# Substitutions in a minibinder against RNA polymerase subunit sigma

The target is RNA polymerase subunit sigma from Cytophagales.

Target sequence: MSGCVGYQVSQLIQEILKGDRRAQGRFYDEFSPLVMGICMRYMKSHEAASDVFQEAFIKIFNNLGQVKNMQAVAGWIKKITVNTALDHLRVIRYDHDVGSEGNELSDQFYSDLIDKLSTEVILQAVNNLAEGYRVIFNMSVIDGFSHKEIANELGISESTSRSQLTHARHVLKRYLNELGITRYEQVI

Starting binder: MDEEDIYEILLSTFYQLSERVSRGNPEFRKIYRKLEEELSKKRGEEAIKIIKAAIIFLLSELLK

This is the structural model for those sequences.
């Protein structure tokens, strides 16, 4: 069984802290899909996602001894990974002098997505949202951060966090309605 | 990245979204079990197509 439940994860962490390299490998294999999935949702390129992935795991392994609640290890891993991704997004913005070209999703971009009806288009649409909308959508809707947490992490007001999410939700809801998948029977 | 790696990443995303939907709609657990059962029956490209569609469905539920 590849899944780690809370008790098994606690044992795995104890073995890692004792220097067990096989336990390290099992932990890495168990949580790699979660960590990479987060990285791919926040970063715009596979290269950037891979960089965040590697850095996040270094931080995770270096801080395993600080885990207080073994039942919440996945949430702890998620928080480290998201914070690492946000740090990289701040660095990328400073390294590029391109103006605010990619900061807002245009009506033309939305129009182009409607014309390309497929299941892949909406997953790409979330990834292609203007960075601010993508970050807030991922943090709030997918990763479960409160608007207070989002405001603190992004250096914005809670009011701005709420309004940005409202806009991002409206854009994505329109895209998803065009796909017509609104009942689970349509998936099965 | 190969097909198996992509599938595992998507499956992790599916479980995350399913947990989020369950919190907002407790009756969703029956639907979740059916989706998980269908995913377990498929392999390769077919499984990837189904899990992508399931993820889109779950996003639609979260956006209601």
């Amino acid at each position: 069984m590849s899944g780690c439940v809370g008790y098994q994860v606690s044992q795995l962490i104890q073995e890692i802290l004792k220097g067990d390299r096989r336990a390290q490998g099992r932990f890495y294999d168990e949580f790699s899909p979660l960590v990479m999935g987060i990285c791919m949702r926040y970063m715009k390129s596979h290269e950037a996602a891979s960089d965040v992935f590697q850095e996040a795991f270094i931080k995770i392994f270096n801080n395993l001894g600080q885990v207080k609640n073994m039942q919440a290890v996945a949430g702890w891993i998620k928080k480290i990974t998201v914070n690492t991704a946000l740090d990289h997004l701040r660095v990328i913005r400073y390294d590029h002098d391109v103006g605010s070209e990619g900061n807002e999703l245009s009506d033309q971009f939305y129009s182009d997505l409607i014309d390309k009806l497929s299941t892949e288009v909406i997953l790409q649409a979330v990834n292609n949202l203007a960075e601010g909308y993508r970050v807030i959508f991922n943090m709030s809707v997918i990763d479960g951060f409160s608007h207070k947490e989002i405001a603190n992490e992004l250096g914005i007001s809670e009011s701005t966090s709420r309004s940005q999410l409202t806009h991002a939700r409206h854009v994505l809801k329109r895209y998803l309605n065009e796909l017509g998948i609104t009942r689970y029977e349509q998936v099965i | 990245m190969d097909e198996e790696d992509i599938y595992e990443i998507l499956l992790s995303t599916f479980y995350q979204l399913s947990e989020r939907v369950s919190r907002g709609n407790p009756e969703f657990r029956k639907i979740y079990r059916k989706l998980e059962e269908e995913l377990s029956k498929k392999r390769g490209e077919e499984a990837i197509k189904i899990i992508k569609a399931a993820i889109i469905f779950l996003l639609s539920e979260l956006l209601k």

All structures and binding outcomes here are computed predictions, not measurements.

## Helix 1 and the binder's C-terminus

Binder Gln16 rests against target Leu34, and binder Lys64 hydrogen-bonds through its backbone to target Arg169. Is Gln16His/Lys64Trp better, worse or tied in predicted binding?

Far worse, so the starting design remains the template for the next variant. No reliable bound arrangement emerges, and neither substitution can be blamed alone.

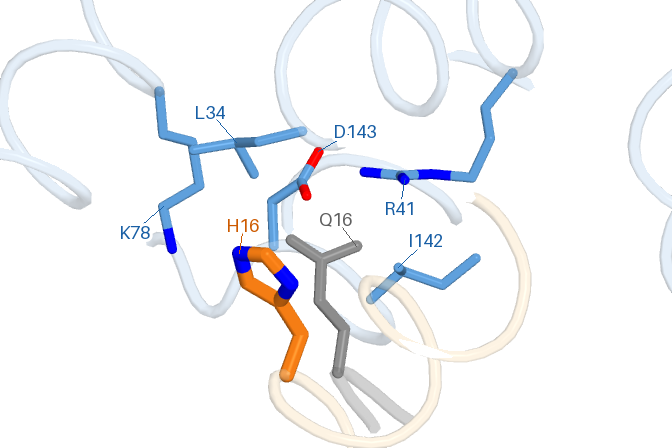
Gln16His near target Leu34, Lys78 and Asp143, with the old side chain gray, the new one orange and target residues blue. In every panel, a dashed line is a polar contact in that particular model; a bond that most other predictions lack is treated as absent in the text.

Which way does predicted binding move with Leu17Lys, which replaces a leucine touching target Ile142?

Sharply downward. The binder cannot be placed with confidence, probably because a charged side chain suits this hydrophobic contact poorly.

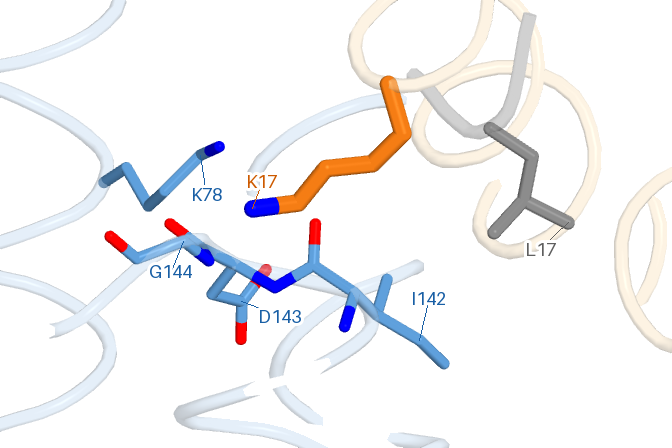
Leu17Lys overlaid on the template's pose, near target Ile142 and Asp143.

Binder Ile9 touches target Met36 and Met40. Does Ile9Val make the modelled binder stickier?

No, it is predicted to be about equally sticky, and the template keeps isoleucine. The shorter valine reaches only Met36. Elsewhere, binder Ala53 gains target Ile188, while binder Ile31 and Leu35 lose target Tyr184 and Val187, respectively.

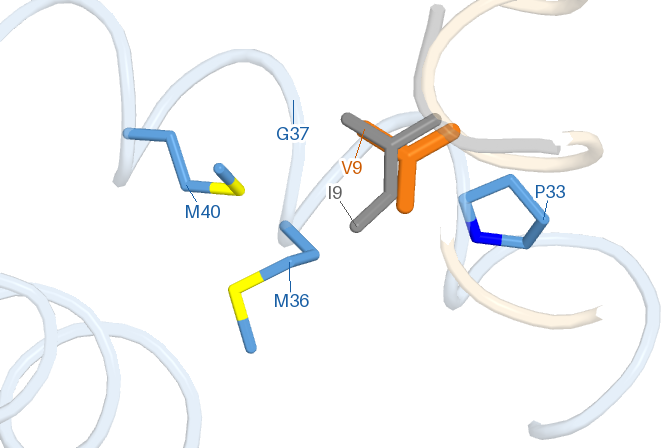
Ile9Val beside target Met36 and Met40.

## Helix 3 and the target's C-terminal region

Binder Leu59 lies against target Phe137 and Ile142. Does Leu59Trp improve affinity?

No, predicted affinity drops steeply. The complex becomes uncertain, which suggests that tryptophan is too bulky for this hydrophobic site.

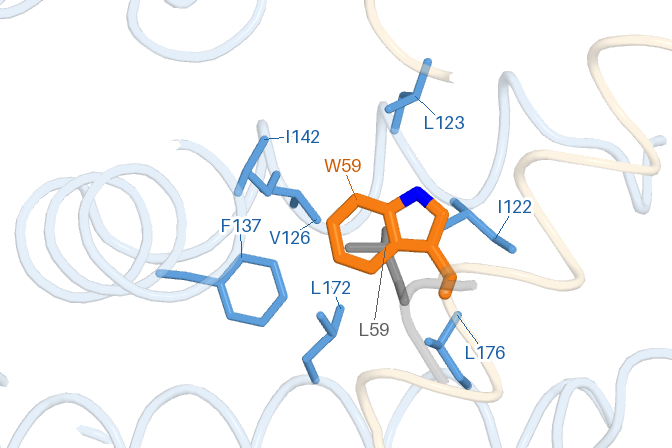
Leu59Trp among target Phe137, Ile142 and Leu176.

Binder Glu8 touches target Pro33, while binder Phe57 lies along target Ile181 through Tyr184 and Val187. What is the expected effect of Glu8Tyr/Phe57His?

It is expected to diminish binding, and it yields no dependable pose. The smaller, more polar histidine may cover the target's surface less well, though the change at position 8 could also be responsible.

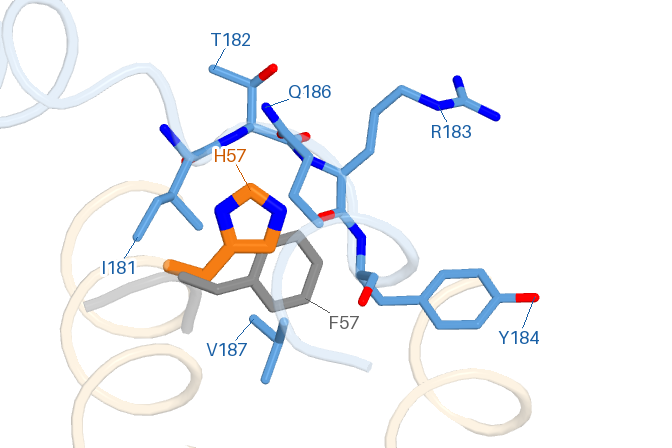
Phe57His overlaid on the template's pose, near target Ile181, Tyr184 and Val187.

Binder Leu63 nestles among target Phe137, Arg169, Leu172, Lys173 and Leu176, its backbone hydrogen-bonded to Arg169. Does Leu63Trp come out better, worse or tied?

Far worse in predicted binding. No trustworthy placement remains, plausibly because so enclosed a pocket cannot accommodate an indole ring.

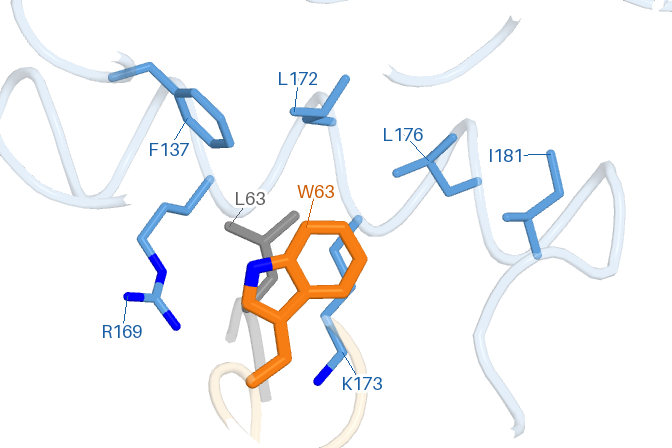
Leu63Trp among target Phe137, Arg169, Leu172 and Leu176.

In which direction does binding go with Phe57Tyr, which adds a hydroxyl to the ring contacting target Ile181 through Tyr184 and Val187?

Upward in the prediction, and this variant becomes the template. Tyr57 keeps those contacts except Ile181, and binder Lys34 gains a hydrogen bond to target Tyr184. Tyrosine may preserve the aromatic packing while favoring that neighboring bond.

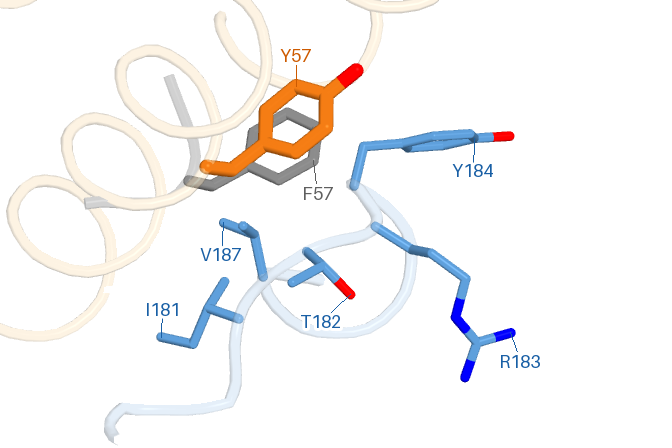
Phe57Tyr beside target Thr182, Arg183, Tyr184 and Val187.

## Contacts across the three helices

Binder Lys34 now both leans on and hydrogen-bonds to target Tyr184. Is the binder stickier with Lys34Tyr?

No, it is predicted to be less sticky. Tyr34 finds no lasting partner, binder Glu38 loses target Ile188, and binder Tyr57 loses target Thr182. A rigid ring probably cannot reproduce lysine's flexible reach.

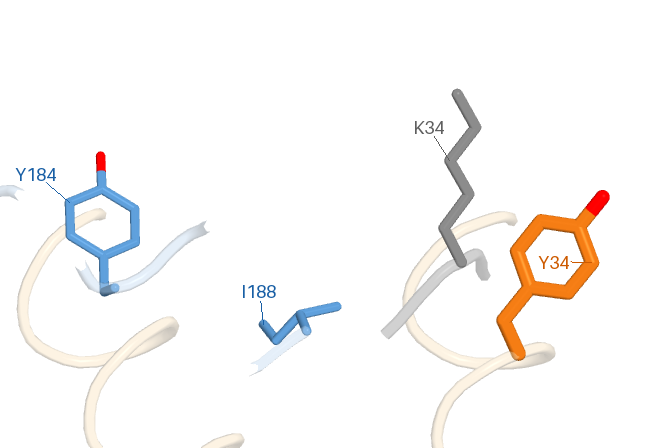
Lys34Tyr near target Tyr184 and Ile188.

Binder Ile9 still touches target Met36 and Met40. Does Ile9Val improve affinity on the Tyr57 template?

No, computed affinity is steady, and the template is unchanged. Valine again gives up Met40, suggesting that this contact contributes little.

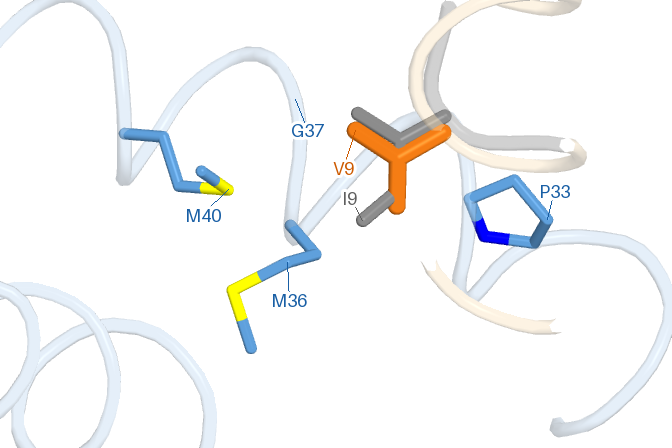
Ile9Val near target Pro33, Met36 and Met40.

Binder Ala53 touches target Val187, while binder Ser60 only grazes target Leu176, Ile181 and Thr182. What effect is expected from Ala53Lys/Ser60Asn?

The pair is expected to enhance binding, and both enter the template. Lys53 contacts Ile181 as well as Val187. Asn60 hydrogen-bonds to the backbones of Leu176 and Ile181, and both it and binder Leu59 settle against Leu176. The longer side chains seem to bridge gaps, but their contributions cannot be separated.

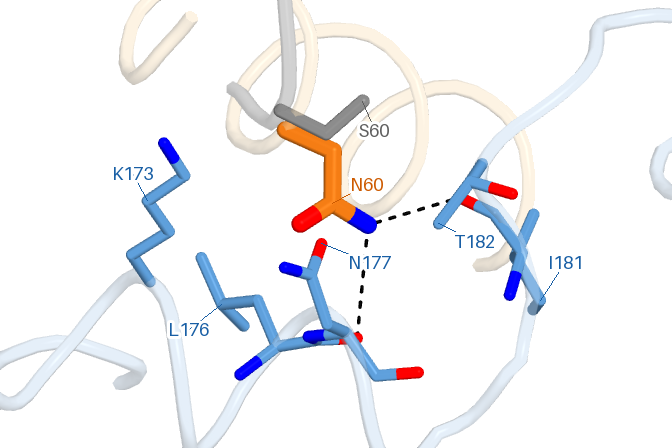
Ser60Asn beside target Leu176, Ile181 and Thr182.

## The face of helix 1 and the tip of helix 3

Is Gln16Leu, at the binder's contact with target Leu34, better, worse or a tie?

Predicted binding is far worse. Leu16 still touches Leu34, and binder Arg20 adds target Gly144, so the contacts do not explain the loss. Glutamine's amide may suit the nearby charges of target Arg41, Lys78 and Asp143.

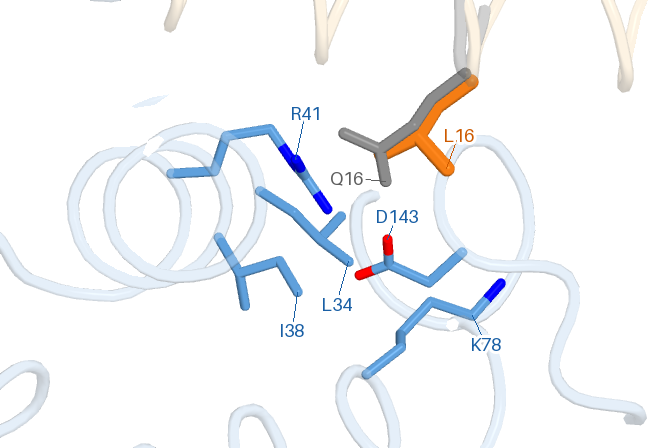
Gln16Leu among target Leu34, Arg41, Lys78 and Asp143.

Binder Arg20 hydrogen-bonds to the backbones of target Ser140 and Val141 and touches Ile142. Where does Arg20Gln take predicted binding?

Downward. Gln20 keeps Ile142 but loses the hydrogen bonds, probably because it is too short. Binder Lys34 also loses its bond to target Tyr184, although binder Leu35 gains contact there.

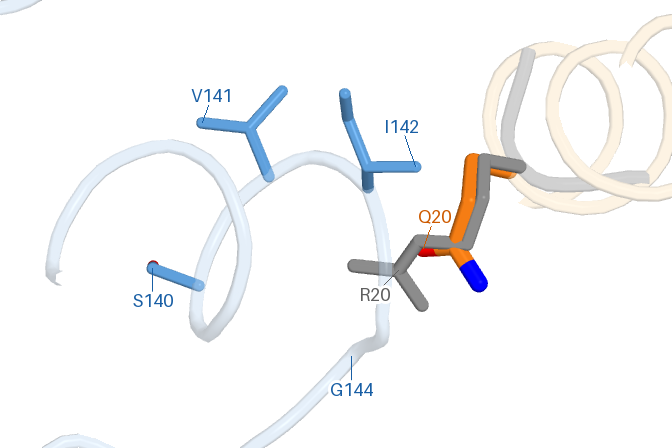
Arg20Gln beside target Ser140, Val141 and Ile142.

Binder Ile6 sits against target Thr119. Does Ile6Tyr give a stickier binder?

No, the modelled binder is less sticky. Tyr6 loses Thr119 and merely brushes target Glu120, suggesting that the ring fits poorly where the compact isoleucine sits.

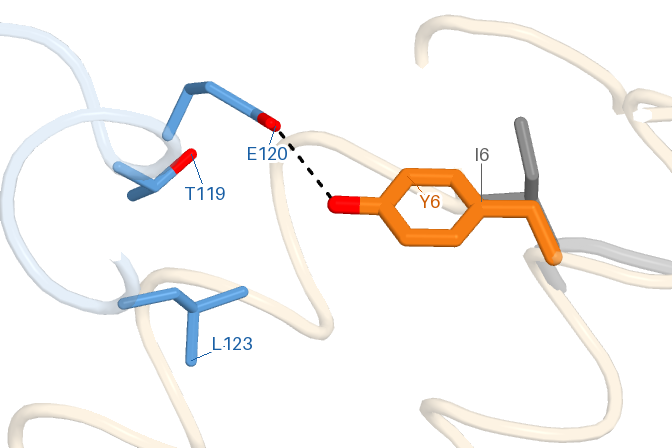
Ile6Tyr near target Thr119 and Glu120.

Binder Leu10 meets target Thr119 and Leu123. Does affinity improve with Leu10Lys?

No, predicted affinity drops. Lys10 retains only a glancing contact with Leu123, likely because its charge favors water over this largely nonpolar patch.

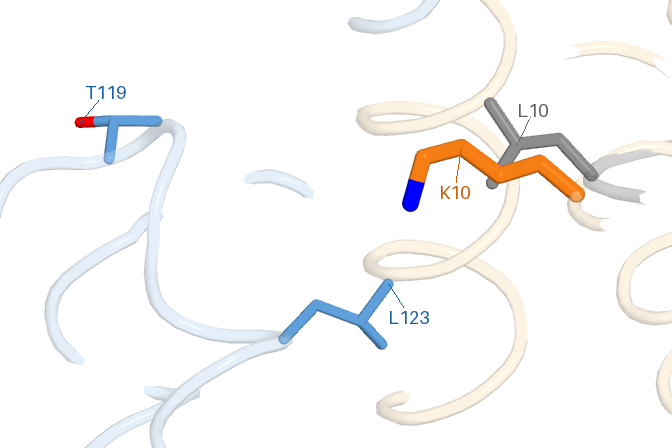
Leu10Lys beside target Thr119 and Leu123.

What should be expected of Glu8Lys, which reverses the charge of a binder residue touching target Pro33?

It is expected to enhance binding, and it joins the template. Lys8 still touches Pro33, so the contacts offer no explanation. Longer-range electrostatics may contribute.

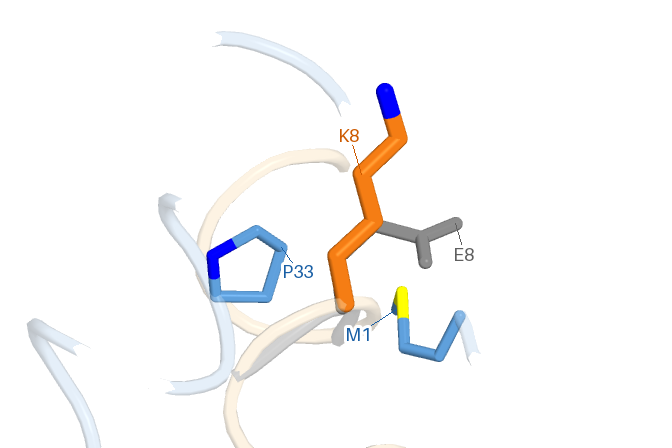
Glu8Lys near target Met1 and Pro33.

Binder Leu10 contacts target Thr119 and Leu123, while binder Leu62 touches target Val141 and hydrogen-bonds through its backbone to Arg169. Does Leu10Asn/Leu62Trp rate better, worse or tied?

Far worse in predicted binding, and the pose shifts. Asn10 only skims target Leu117, while Trp62 adds target Phe137, Leu165 and Arg169 to its packing. New contacts include a hydrogen bond from binder Gln16 to target Lys78, but binder Ile6 and Leu35 lose target Thr119 and Val187, and binder Arg20 loses its bond to Val141. Lost hydrophobic packing at position 10, added bulk at 62, or both may be responsible.

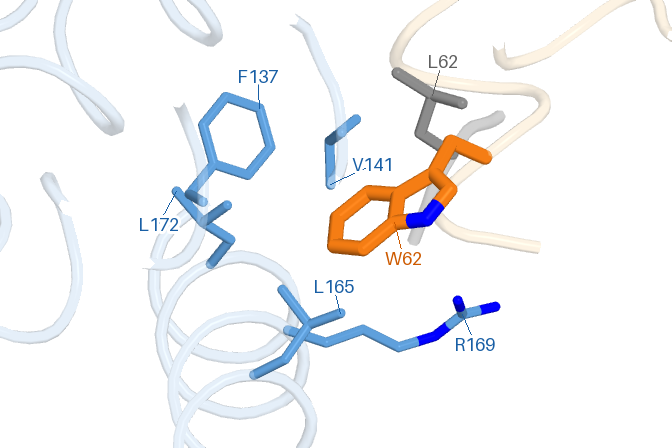
Leu62Trp among target Phe137, Val141, Leu165 and Arg169.

## The whole interface

The best design carries Glu8Lys/Ala53Lys/Phe57Tyr/Ser60Asn and is predicted to bind far better than the starting binder, with a confidently modelled interface.

Final binder: MDEEDIYKILLSTFYQLSERVSRGNPEFRKIYRKLEEELSKKRGEEAIKIIKKAIIYLLNELLK

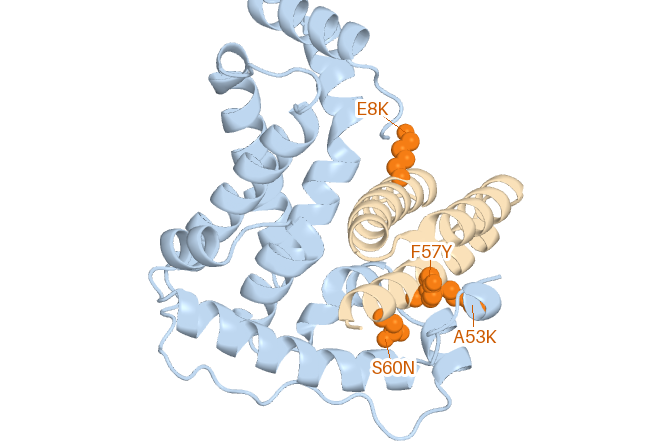
The final complex, with the target pale blue, the binder pale orange and the substituted side chains as orange spheres.

What does this target want from a binder?

The predictions favor aliphatic side chains at the hydrophobic contacts: binder Ile6 and Leu10 on the target's Thr119/Leu123 patch, binder Leu17 on target Ile142, and binder Leu59 and Leu63 against target Phe137 and Leu176. Binder position 9 accepts isoleucine or valine.

Around these, they favor specific polar residues. Binder Arg20 reaches the backbone of target Ser140 and Val141, while binder Lys34 and Tyr57 engage target Tyr184. Binder Lys53 and Asn60 are favored as a pair around target Ile181. Glutamine at binder position 16 and lysine at 8 are also preferred, for less evident reasons.

The predictions argue against tryptophan at binder positions 59 and 63, tyrosine at 6 and 34, lysine at 10 and 17, leucine at 16, and shortening Arg20 to glutamine.